How does an antibody grip a mostly helical surface where acidic side chains lie beside lysines and a patch of nonpolar ones? Charged groups need partners as they lose their water, while nonpolar groups need close-fitting cover. That is the problem posed by this site on a Clostridium sigma factor, whose sequence here may be a single domain.

Target: MFAIKYYKGVESNLYNYKSIKAEIKNIDLELQELDNEGAGCKAIGYEEKSAPTNKFNSAVENEALKPEQLRRRRHKLKVQLEKINNALETLSDDEMNLVDLRYFKKLQFKIIAQIIDRNEVYCVCLKSKIIKKLIPLIYV

Starting antibody Fv: VH: EVQLVQSGAEVKKPGASVKVSCKASGYFSTFYSIHWVRQAPGQGLEWIGGIRPYSGEAIYRRKFQGRVTMTADTSTSTVYMELSSLRSEDTAVYYCARVQNKAFRYWGQGTLVTVSS VL: DVQVTQSPSSLSASVGDRVTITCRSSQSILDSNGKTYLSWYLHKPGKAPQLLIYEVSNRASGVPDRFSGSGSGTDFTLTISSLQPEDFATYYCMQLYGNLFTFGQGTKVEIK

Predicted complex (target, then binder):
């Protein structure tokens, strides 16, 4: 039950690794643009958390000038990436090669099996063992 | 199994720069960071900095900030460390090492850099 | 900055001796993820360093079981249960904290 949820969560993190990096980069560019055009107003301490209550839910305030929300999102994404990086650094070279072929190069297991000179069942089993190994490294 | 092979010994004059290469033979993953460690004569090991080849992102020990540059060429499985404005105290054996489990698991053979006036 | 100090700086021992080397950090190096990244290395002249122990107590692949690591907080220990001729070398601890690697100053183990 919970093992299936975390298993798929690890796979999603690996598949989306490059998208997460791109989002961080895009947030950095957006923050840079906001600093260039509205630098003075951002220097005030009011940019810290205003509690997530949004009592009056000002659409203008939420959409136009919330660099604080972008920094929180960027921080969350950076933490997520660092957890993935730390987990991948525990893998052997053979394990990391399989992760690279499956999740970063997004190859079919038929192709992966030919590349690493194994049958497809072996590759699927090895993938399953790797993902299970990564669960506690990413979600704890 | 990965082996890290470094470029040959260098002799430099003060004020010059040196660029040491570290080439992975066998498996090379851009997700493993490569770090540089040196040992001057009669001294212990000293960490210089490291790079993640996938992103090109580097971190340097503050002592070396401004004098060291680390780059990666993933097409040749090679990482470089360039140290500029050399001084006699930069005479050392320079090692590259690949991180695994937050430790330096695989090491190059070392490159002697001699800075003599 | 977090500093790391080894003791002793050198020692003399005979084959078969039990050897203990300590490494002390200037502050706790417990990471926010609950792990401690302290490792031990063996270094002989003319050779690259060799990883012995990672994450306080885990032996690296191929390292004999006479090598063990322990410790917590600020105090860490490498133990060689029965010293062998190939174990005469300089030993280093290294910590990772705040994305910075810091080596201890080293402990030279010499034949008596």
């Amino acid at each position: 039950m919970f093992a299936i949820k975390y298993y798929k969560g690890v796979e999603s993190n690996l598949y989306n690794y490059k998208s997460i990096k791109a989002e961080i980069k895009n947030i950095d560019l957006e923050l840079q643009e906001l600093d260039n055009e509205g630098a003075g107003c951002k220097a005030i301490g009011y940019e810290e958390k205003s509690a997530p209550t949004n009592k009056f839910n000002s659409a203008v305030e939420n959409e136009a000038l919330k660099p604080e929300q972008l920094r929180r999102r960027r921080h969350k994404l950076k933490v997520q990436l660092e957890k993935i990086n730390n987990a991948l650094e525990t893998l052997s070279d053979d394990e990391m090669n399989l992760v690279d072929l499956r999740y970063f190069k997004k190859l079919q297991f038929k192709i992966i099996a030919q590349i690493i000179d194994r049958n497809e069942v072996y590759c699927v089993c090895l993938k399953s063992k790797i993902i299970k190994k990564l669960i506690p490294l990413i979600y704890v | 199994e990965v082996q890290l092979v470094q470029s040959g010994a260098e002799v430099k004059k003060p004020g010059a720069s040196v660029k040491v290469s570290c080439k992975a033979s066998g498996y090379f993953s851009t997700f493993y960071s490569i770090h540089w460690v040196r040992q001057a004569p009669g001294q212990g090991l000293e960490w210089i900095g490291g790079i993640r080849p996938y992103s090109g992102e580097a971190i340097y020990r503050r002592k070396f900030q401004g004098r060291v540059t680390m780059t990666a060429d993933t097409s040749t499985s090679t990482v470089y460390m360039e140290l500029s404005s050399l001084r006699s105290e930069d005479t050392a054996v320079y090692y590259c090492a690949r991180v695994q489990n937050k430790a330096f698991r695989y090491w190059g053979q070392g490159t002697l850099v001699t800075v003599s006036s | 900055d977090v500093q790391v100090t080894q003791s002793p700086s050198s020692l003399s021992a005979s084959v078969g001796d039990r050897v203990t080397i300590t490494c002390r950090s200037s502050q706790s190096i417990l990471d926010s993820n609950g792990k401690t990244y302290l490792s031990w290395y063996l270094h002989k002249p003319g050779k690259a360093p060799q990883l012995l122990i990672y994450e306080v107590s885990n032996r690296a692949s191929g390292v004999p079981d006479r090598f063990s690591g322990s410790g917590s907080g600020t105090d860490f220990t490498l133990t060689i249960s029965s010293l062998q001729p190939e174990d005469f070398a300089t030993y280093y601890c290294m910590q990772l904290y705040g994305n910075l690697f810091t080596f201890g100053q080293g402990t030279k183990v010499e034949i008596k």

Every structure and outcome here comes from computation, not measurement. Numbering runs sequentially along each chain rather than by an antibody scheme. Each step is compared with the reference, the best design so far.

## Step 1: Heavy-chain charges

Do heavy Ser55 to Asp, Arg98 to His and Lys102 to His together improve or worsen predicted binding? They worsen it greatly.

In the reference's CDR-H3, Arg98 forms a salt bridge with target Asp93 and Lys102 hydrogen-bonds to target Asn86. Heavy Ser55, in CDR-H2, grazes target Lys21. Histidine is shorter than arginine and mostly neutral, so a lost salt bridge is plausible, but the variant cannot be placed reliably enough to check.

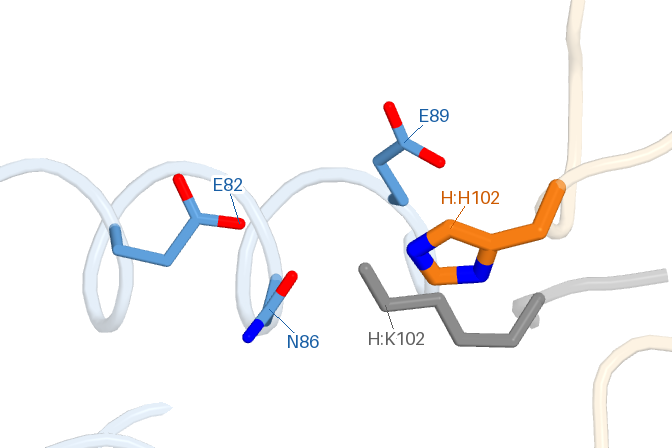
Heavy Lys102 to His, with the old side chain gray, the new one orange, and target Glu82, Asn86 and Glu89 blue. Only one of the repeated predictions is pictured each time, with dashes for its possible hydrogen bonds; the text goes by what most predictions agree on, which may be fewer bonds.

## Step 2: Heavy position 32

What happens to predicted affinity with heavy Tyr32 to Gln? It falls sharply.

This CDR-H1 tyrosine rests against target Glu89 and Met96 and hydrogen-bonds to the backbone of target Leu91 and Ser92. The variant has no dependable pose. Glutamine can hydrogen-bond too, but probably lacks the ring's reach and breadth.

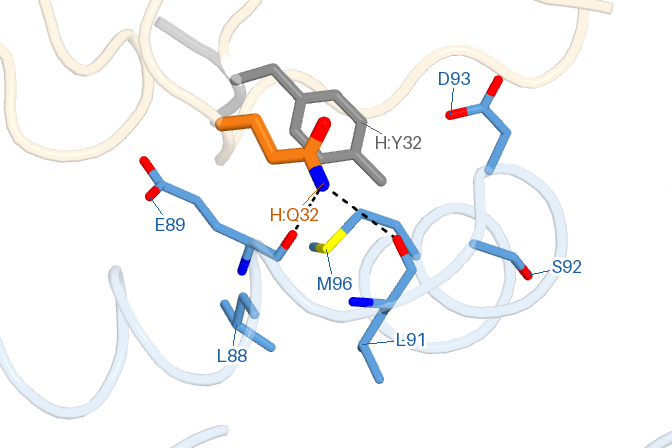
Heavy Tyr32 to Gln, with target Glu89, Leu91, Ser92 and Met96.

## Step 3: Across CDR-H1 and CDR-H2

What is your verdict on heavy Tyr27 to Met, Ser33 to Tyr and Arg52 to Ser: help, hindrance or neither? A large hindrance, the prediction says.

Heavy Tyr27 lies against target Met96 and Asn97, heavy Ser33 brushes target Glu89, and heavy Arg52 forms a salt bridge with that glutamate. Removing its partner while adding bulk nearby could be costly, though no trustworthy pose shows this.

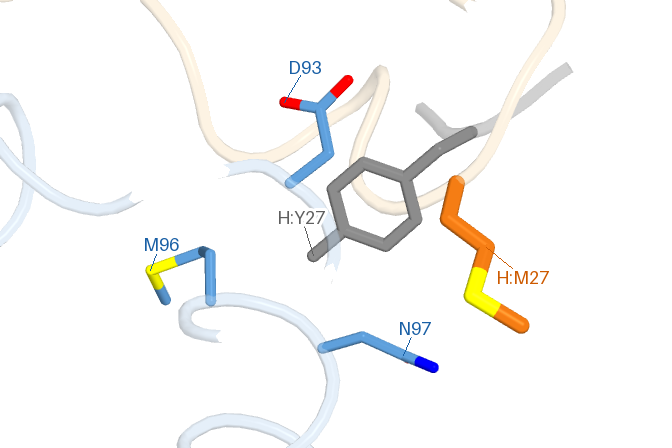
Heavy Tyr27 to Met, laid onto the reference pose, with target Asp93, Met96 and Asn97.

## Step 4: Lysine in CDR-L3

How does light Leu100 to Lys fare against the reference? It is predicted to fare worse.

The leucine has no lasting target contact, and the variant's placement is uncertain, so contacts do not explain the loss.

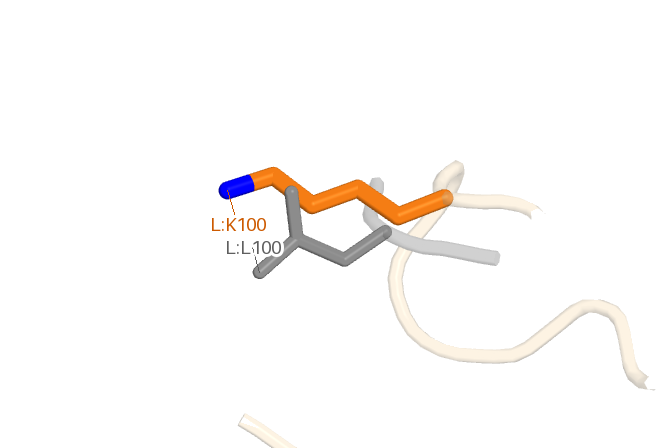
Light Leu100 to Lys, with no target residue close enough to draw.

## Step 5: Two rings and a leucine

Do heavy Phe28 to Thr, heavy Tyr54 to Phe and light Leu96 to Asn improve or worsen modelled binding? They improve it, and all three enter the reference.

Heavy Phe28 has no steady contact, whereas threonine hydrogen-bonds to target Asn97. At heavy 54, tyrosine lies against target Tyr17 and Lys21, while phenylalanine meets Tyr17, Lys18 and Phe104, suggesting that a less polar ring suits this aromatic patch. Heavy Phe31 also gains contact with target Asn85. Light 96 has no steady contact either way. Because the mutations arrive together, none can claim the credit.

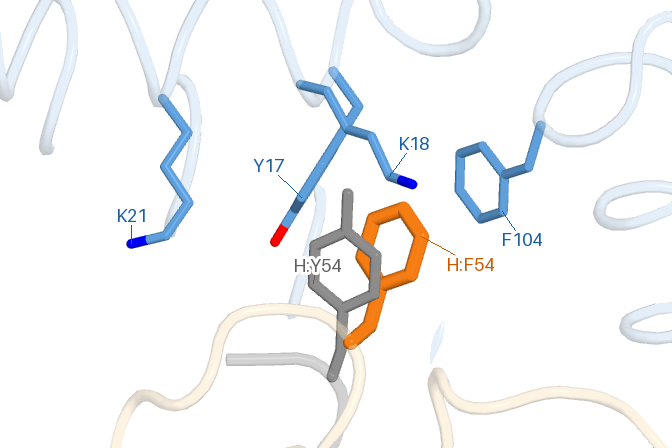
Heavy Tyr54 to Phe, with target Tyr17, Lys18, Lys21 and Phe104.

## Step 6: Heavy position 52

How does predicted affinity respond to heavy Arg52 to Tyr? It falls.

Tyrosine keeps the contact with target Asn85 but loses the salt bridge to target Glu89. Heavy Ser33 gains hydrogen bonds to that glutamate, while heavy Phe31 lets go of target Asn85 and heavy Lys102 loses its hydrogen bond to target Asn86. Neutral partners apparently cannot make up for the charge.

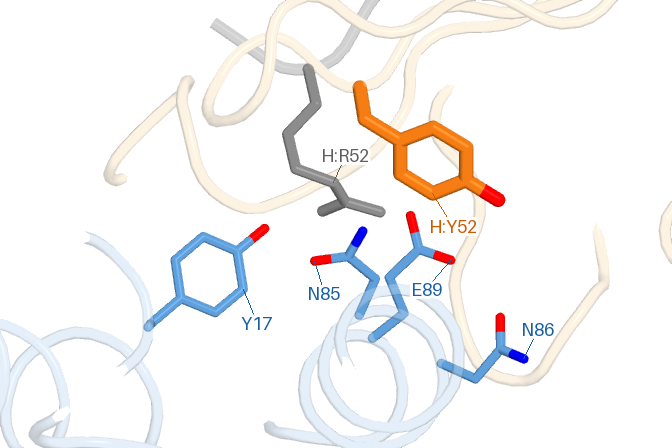
Heavy Arg52 to Tyr, with target Tyr17, Asn85, Asn86 and Glu89.

## Step 7: Arginine in CDR-L3

Is light Leu100 to Arg a help, a hindrance or neither? A predicted help, and it joins the reference.

Like leucine, arginine makes no steady target contact. Heavy Ser33 gains a hydrogen bond to target Glu89, so the effect may be indirect. Positive charge alone cannot explain it, since lysine here fares worse.

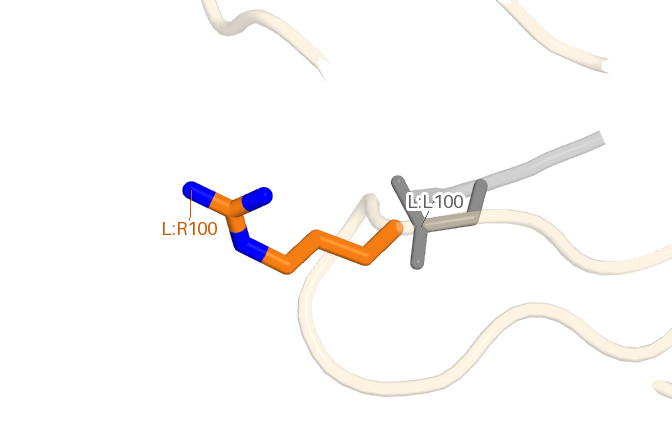
Light Leu100 to Arg, with no target residue near enough to show.

## Step 8: Three heavy loops

How does a variant with heavy Tyr27 to Ile, Ser55 to Asn and Arg98 to Tyr compare? It is computed to fare worse.

Heavy Asn55 turns a glancing contact into a hydrogen bond with target Asn85. But heavy Tyr27, which in the current reference hydrogen-bonds to target Asn97 and Asp100, gives way to an isoleucine with no steady contact. The salt bridge to target Asp93 also disappears, and the pose changes. These polar losses probably outweigh the gain.

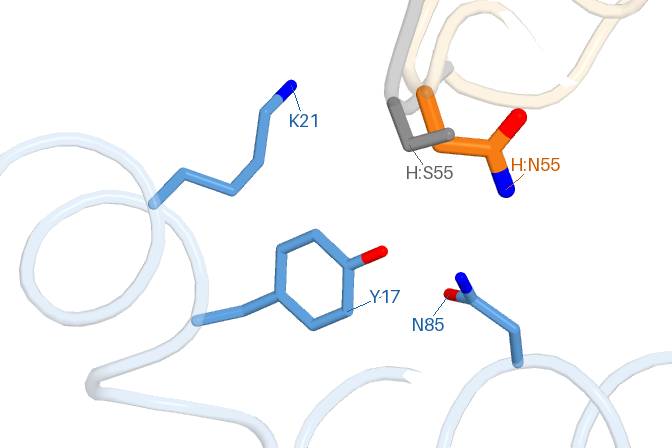
Heavy Ser55 to Asn, with target Tyr17, Lys21 and Asn85.

## Step 9: Heavy position 28

Does heavy Thr28 to Asn strengthen or weaken predicted binding? It weakens it greatly.

The threonine now hydrogen-bonds to target Asp93 and nestles against Asp93 and Asn97. Asparagine merely skims target Asp100, although heavy Val99 gains contact with target Glu89. Both side chains are polar, so threonine's short, branched shape likely matters.

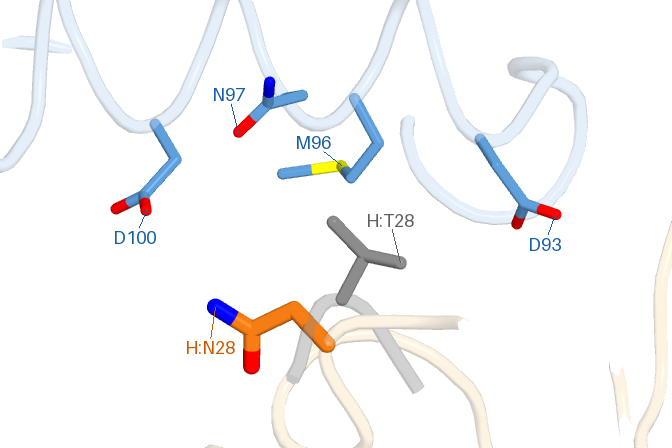
Heavy Thr28 to Asn, with target Asp93, Met96, Asn97 and Asp100.

## Step 10: Mutations in both chains

Where does predicted affinity go with heavy Tyr32 to Leu, heavy Ser55 to Glu and light Lys35 to Phe? Steeply down.

Leucine preserves the packing against target Glu89 and Met96, but has no hydroxyl for the backbone of target Leu91 and Ser92. Heavy Gln100 also loses its bond to that backbone, and heavy Phe54 leaves target Phe104. New contacts do form: heavy Glu55 hydrogen-bonds to target Tyr17, Lys21 and Asn85, and light Phe35 settles against target Leu137. The lost backbone bonds may matter more, though this step cannot isolate them.

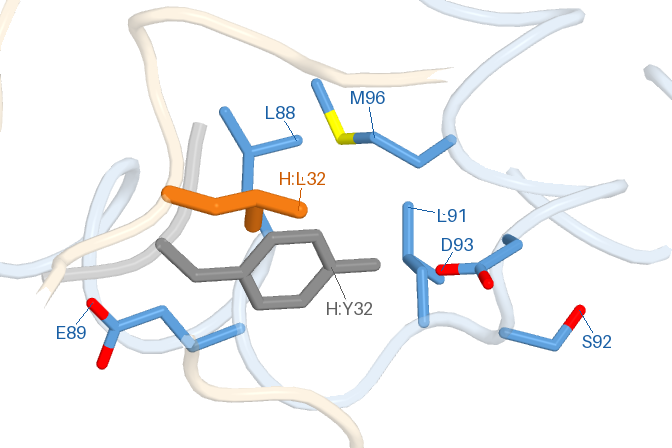
Heavy Tyr32 to Leu, with target Glu89, Leu91, Ser92 and Met96.

## Step 11: Heavy position 31

Would you call heavy Phe31 to Met a help or a hindrance? A large hindrance to predicted binding.

Phenylalanine covers target Met96, Asp100 and Phe104. Methionine reaches target Tyr17, Leu88, Met96 and Phe104, while heavy Lys102 loses contact with target Asn86. These contacts hardly explain so large a loss; perhaps a rigid ring fits better than a flexible chain.

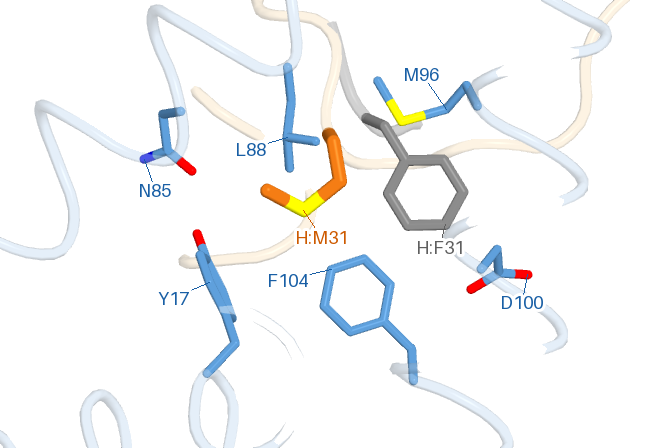
Heavy Phe31 to Met, with target Tyr17, Leu88, Met96, Asp100 and Phe104.

## Step 12: Around target Glu82

How do heavy Ser55 to Asp, heavy Glu57 to Asn and light Asn99 to His fare together? Far worse than the reference, by prediction.

Heavy Glu57 sits near target Glu82, so neutralizing it might ease repulsion. Yet the variant adds an acid at heavy 55 and replaces light Asn99, which hydrogen-bonds to Glu82. Without a reliable pose, the cause stays open.

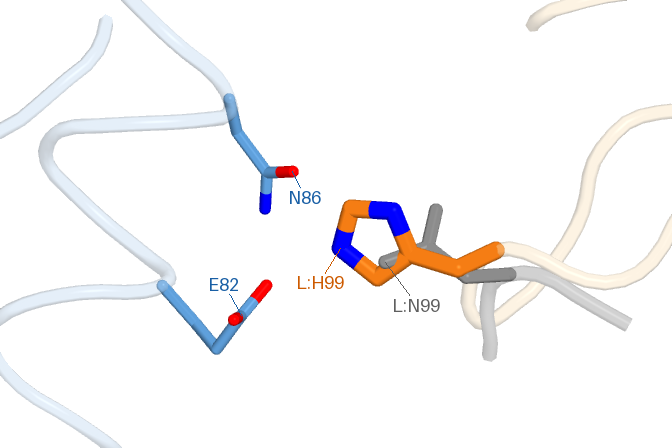
Light Asn99 to His, with target Glu82 and Asn86.

## Step 13: CDR-H2 and CDR-L1

Do heavy Phe54 to Ser, light Lys35 to Tyr and light Tyr37 to Phe improve or worsen expected binding? They make it much worse.

Serine only brushes target Tyr17 and Lys21, giving up the ring's packing. The pose shifts and light Asn99 loses its bond to target Glu82. Light Tyr35 leans on target Leu137, while light 37 still has no steady contact. Uncovering the aromatic patch is a likely contributor.

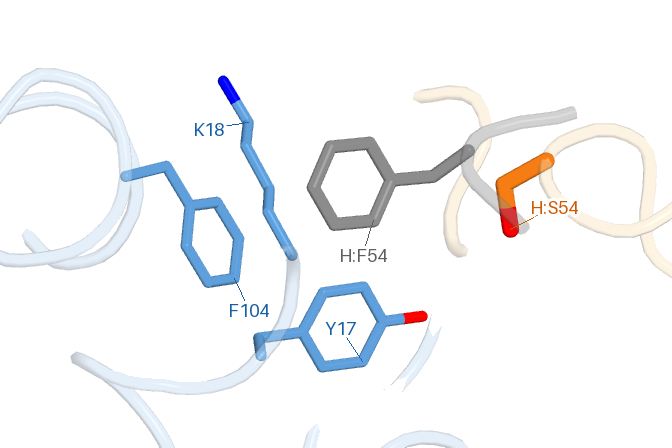
Heavy Phe54 to Ser, with target Tyr17, Lys18 and Phe104.

## Step 14: Smaller side chains

What do heavy Ser29 to Ala, Phe54 to Gly and Glu57 to Asp do to predicted affinity? It drops sharply.

Heavy 29 only grazes the target either way, and heavy Asp57 no longer sits close to target Glu82. Glycine, however, abandons target Tyr17, Lys18 and Phe104. Suspicion again falls on the missing ring, though its removal is never tested alone.

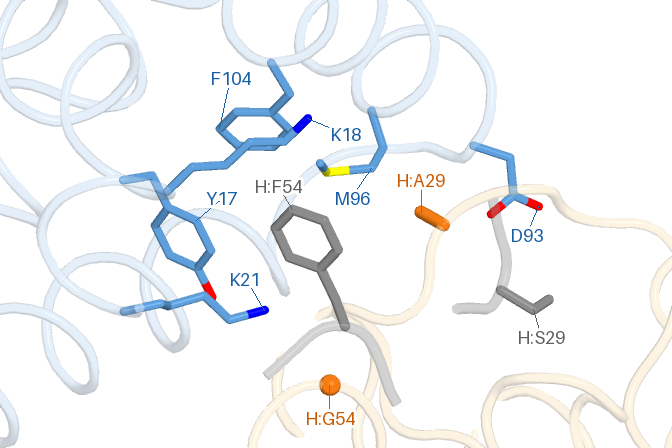
Heavy Phe54 to Gly and Ser29 to Ala, with target Tyr17, Lys18, Lys21, Asp93, Met96 and Phe104.

## What does this target want?

The best design is the reference from step 7, carrying heavy Phe28 to Thr and Tyr54 to Phe, and light Leu96 to Asn and Leu100 to Arg. It is predicted to be far better than the start, with moderate confidence in its interface.

Final design: VH: EVQLVQSGAEVKKPGASVKVSCKASGYTSTFYSIHWVRQAPGQGLEWIGGIRPFSGEAIYRRKFQGRVTMTADTSTSTVYMELSSLRSEDTAVYYCARVQNKAFRYWGQGTLVTVSS VL: DVQVTQSPSSLSASVGDRVTITCRSSQSILDSNGKTYLSWYLHKPGKAPQLLIYEVSNRASGVPDRFSGSGSGTDFTLTISSLQPEDFATYYCMQNYGNRFTFGQGTKVEIK

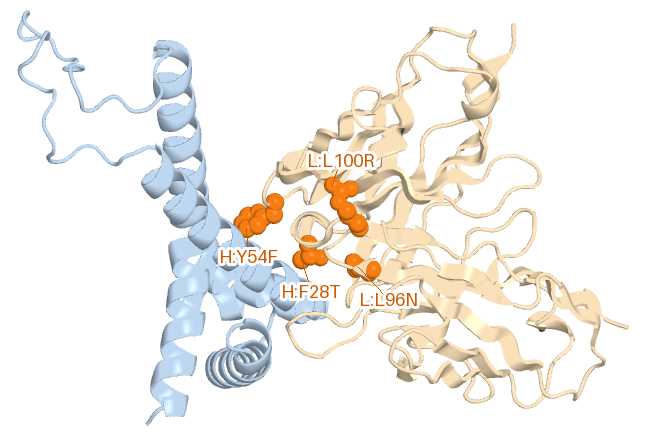
The final complex, with the target pale blue, the antibody pale orange and the mutated side chains as orange spheres.

The predictions favor phenylalanines at heavy 31 and 54 over target Tyr17, Met96 and Phe104, and a tyrosine at heavy 32 that both packs and bonds to the target backbone. They favor hydroxyl-bearing heavy Tyr27 and Thr28 beside target Asp93, Asn97 and Asp100. They also favor positive partners for the acids: heavy Arg52 for target Glu82 and Glu89, and probably heavy Arg98 for target Asp93. At light 100 they prefer arginine, for reasons the contacts leave unclear.

The evidence is clearest at heavy 28, 31, 32 and 52 and light 100, each mutated alone. The predictions discourage removing the contacting rings, trading salt bridges for neutral contacts, and assuming that similar side chains are interchangeable.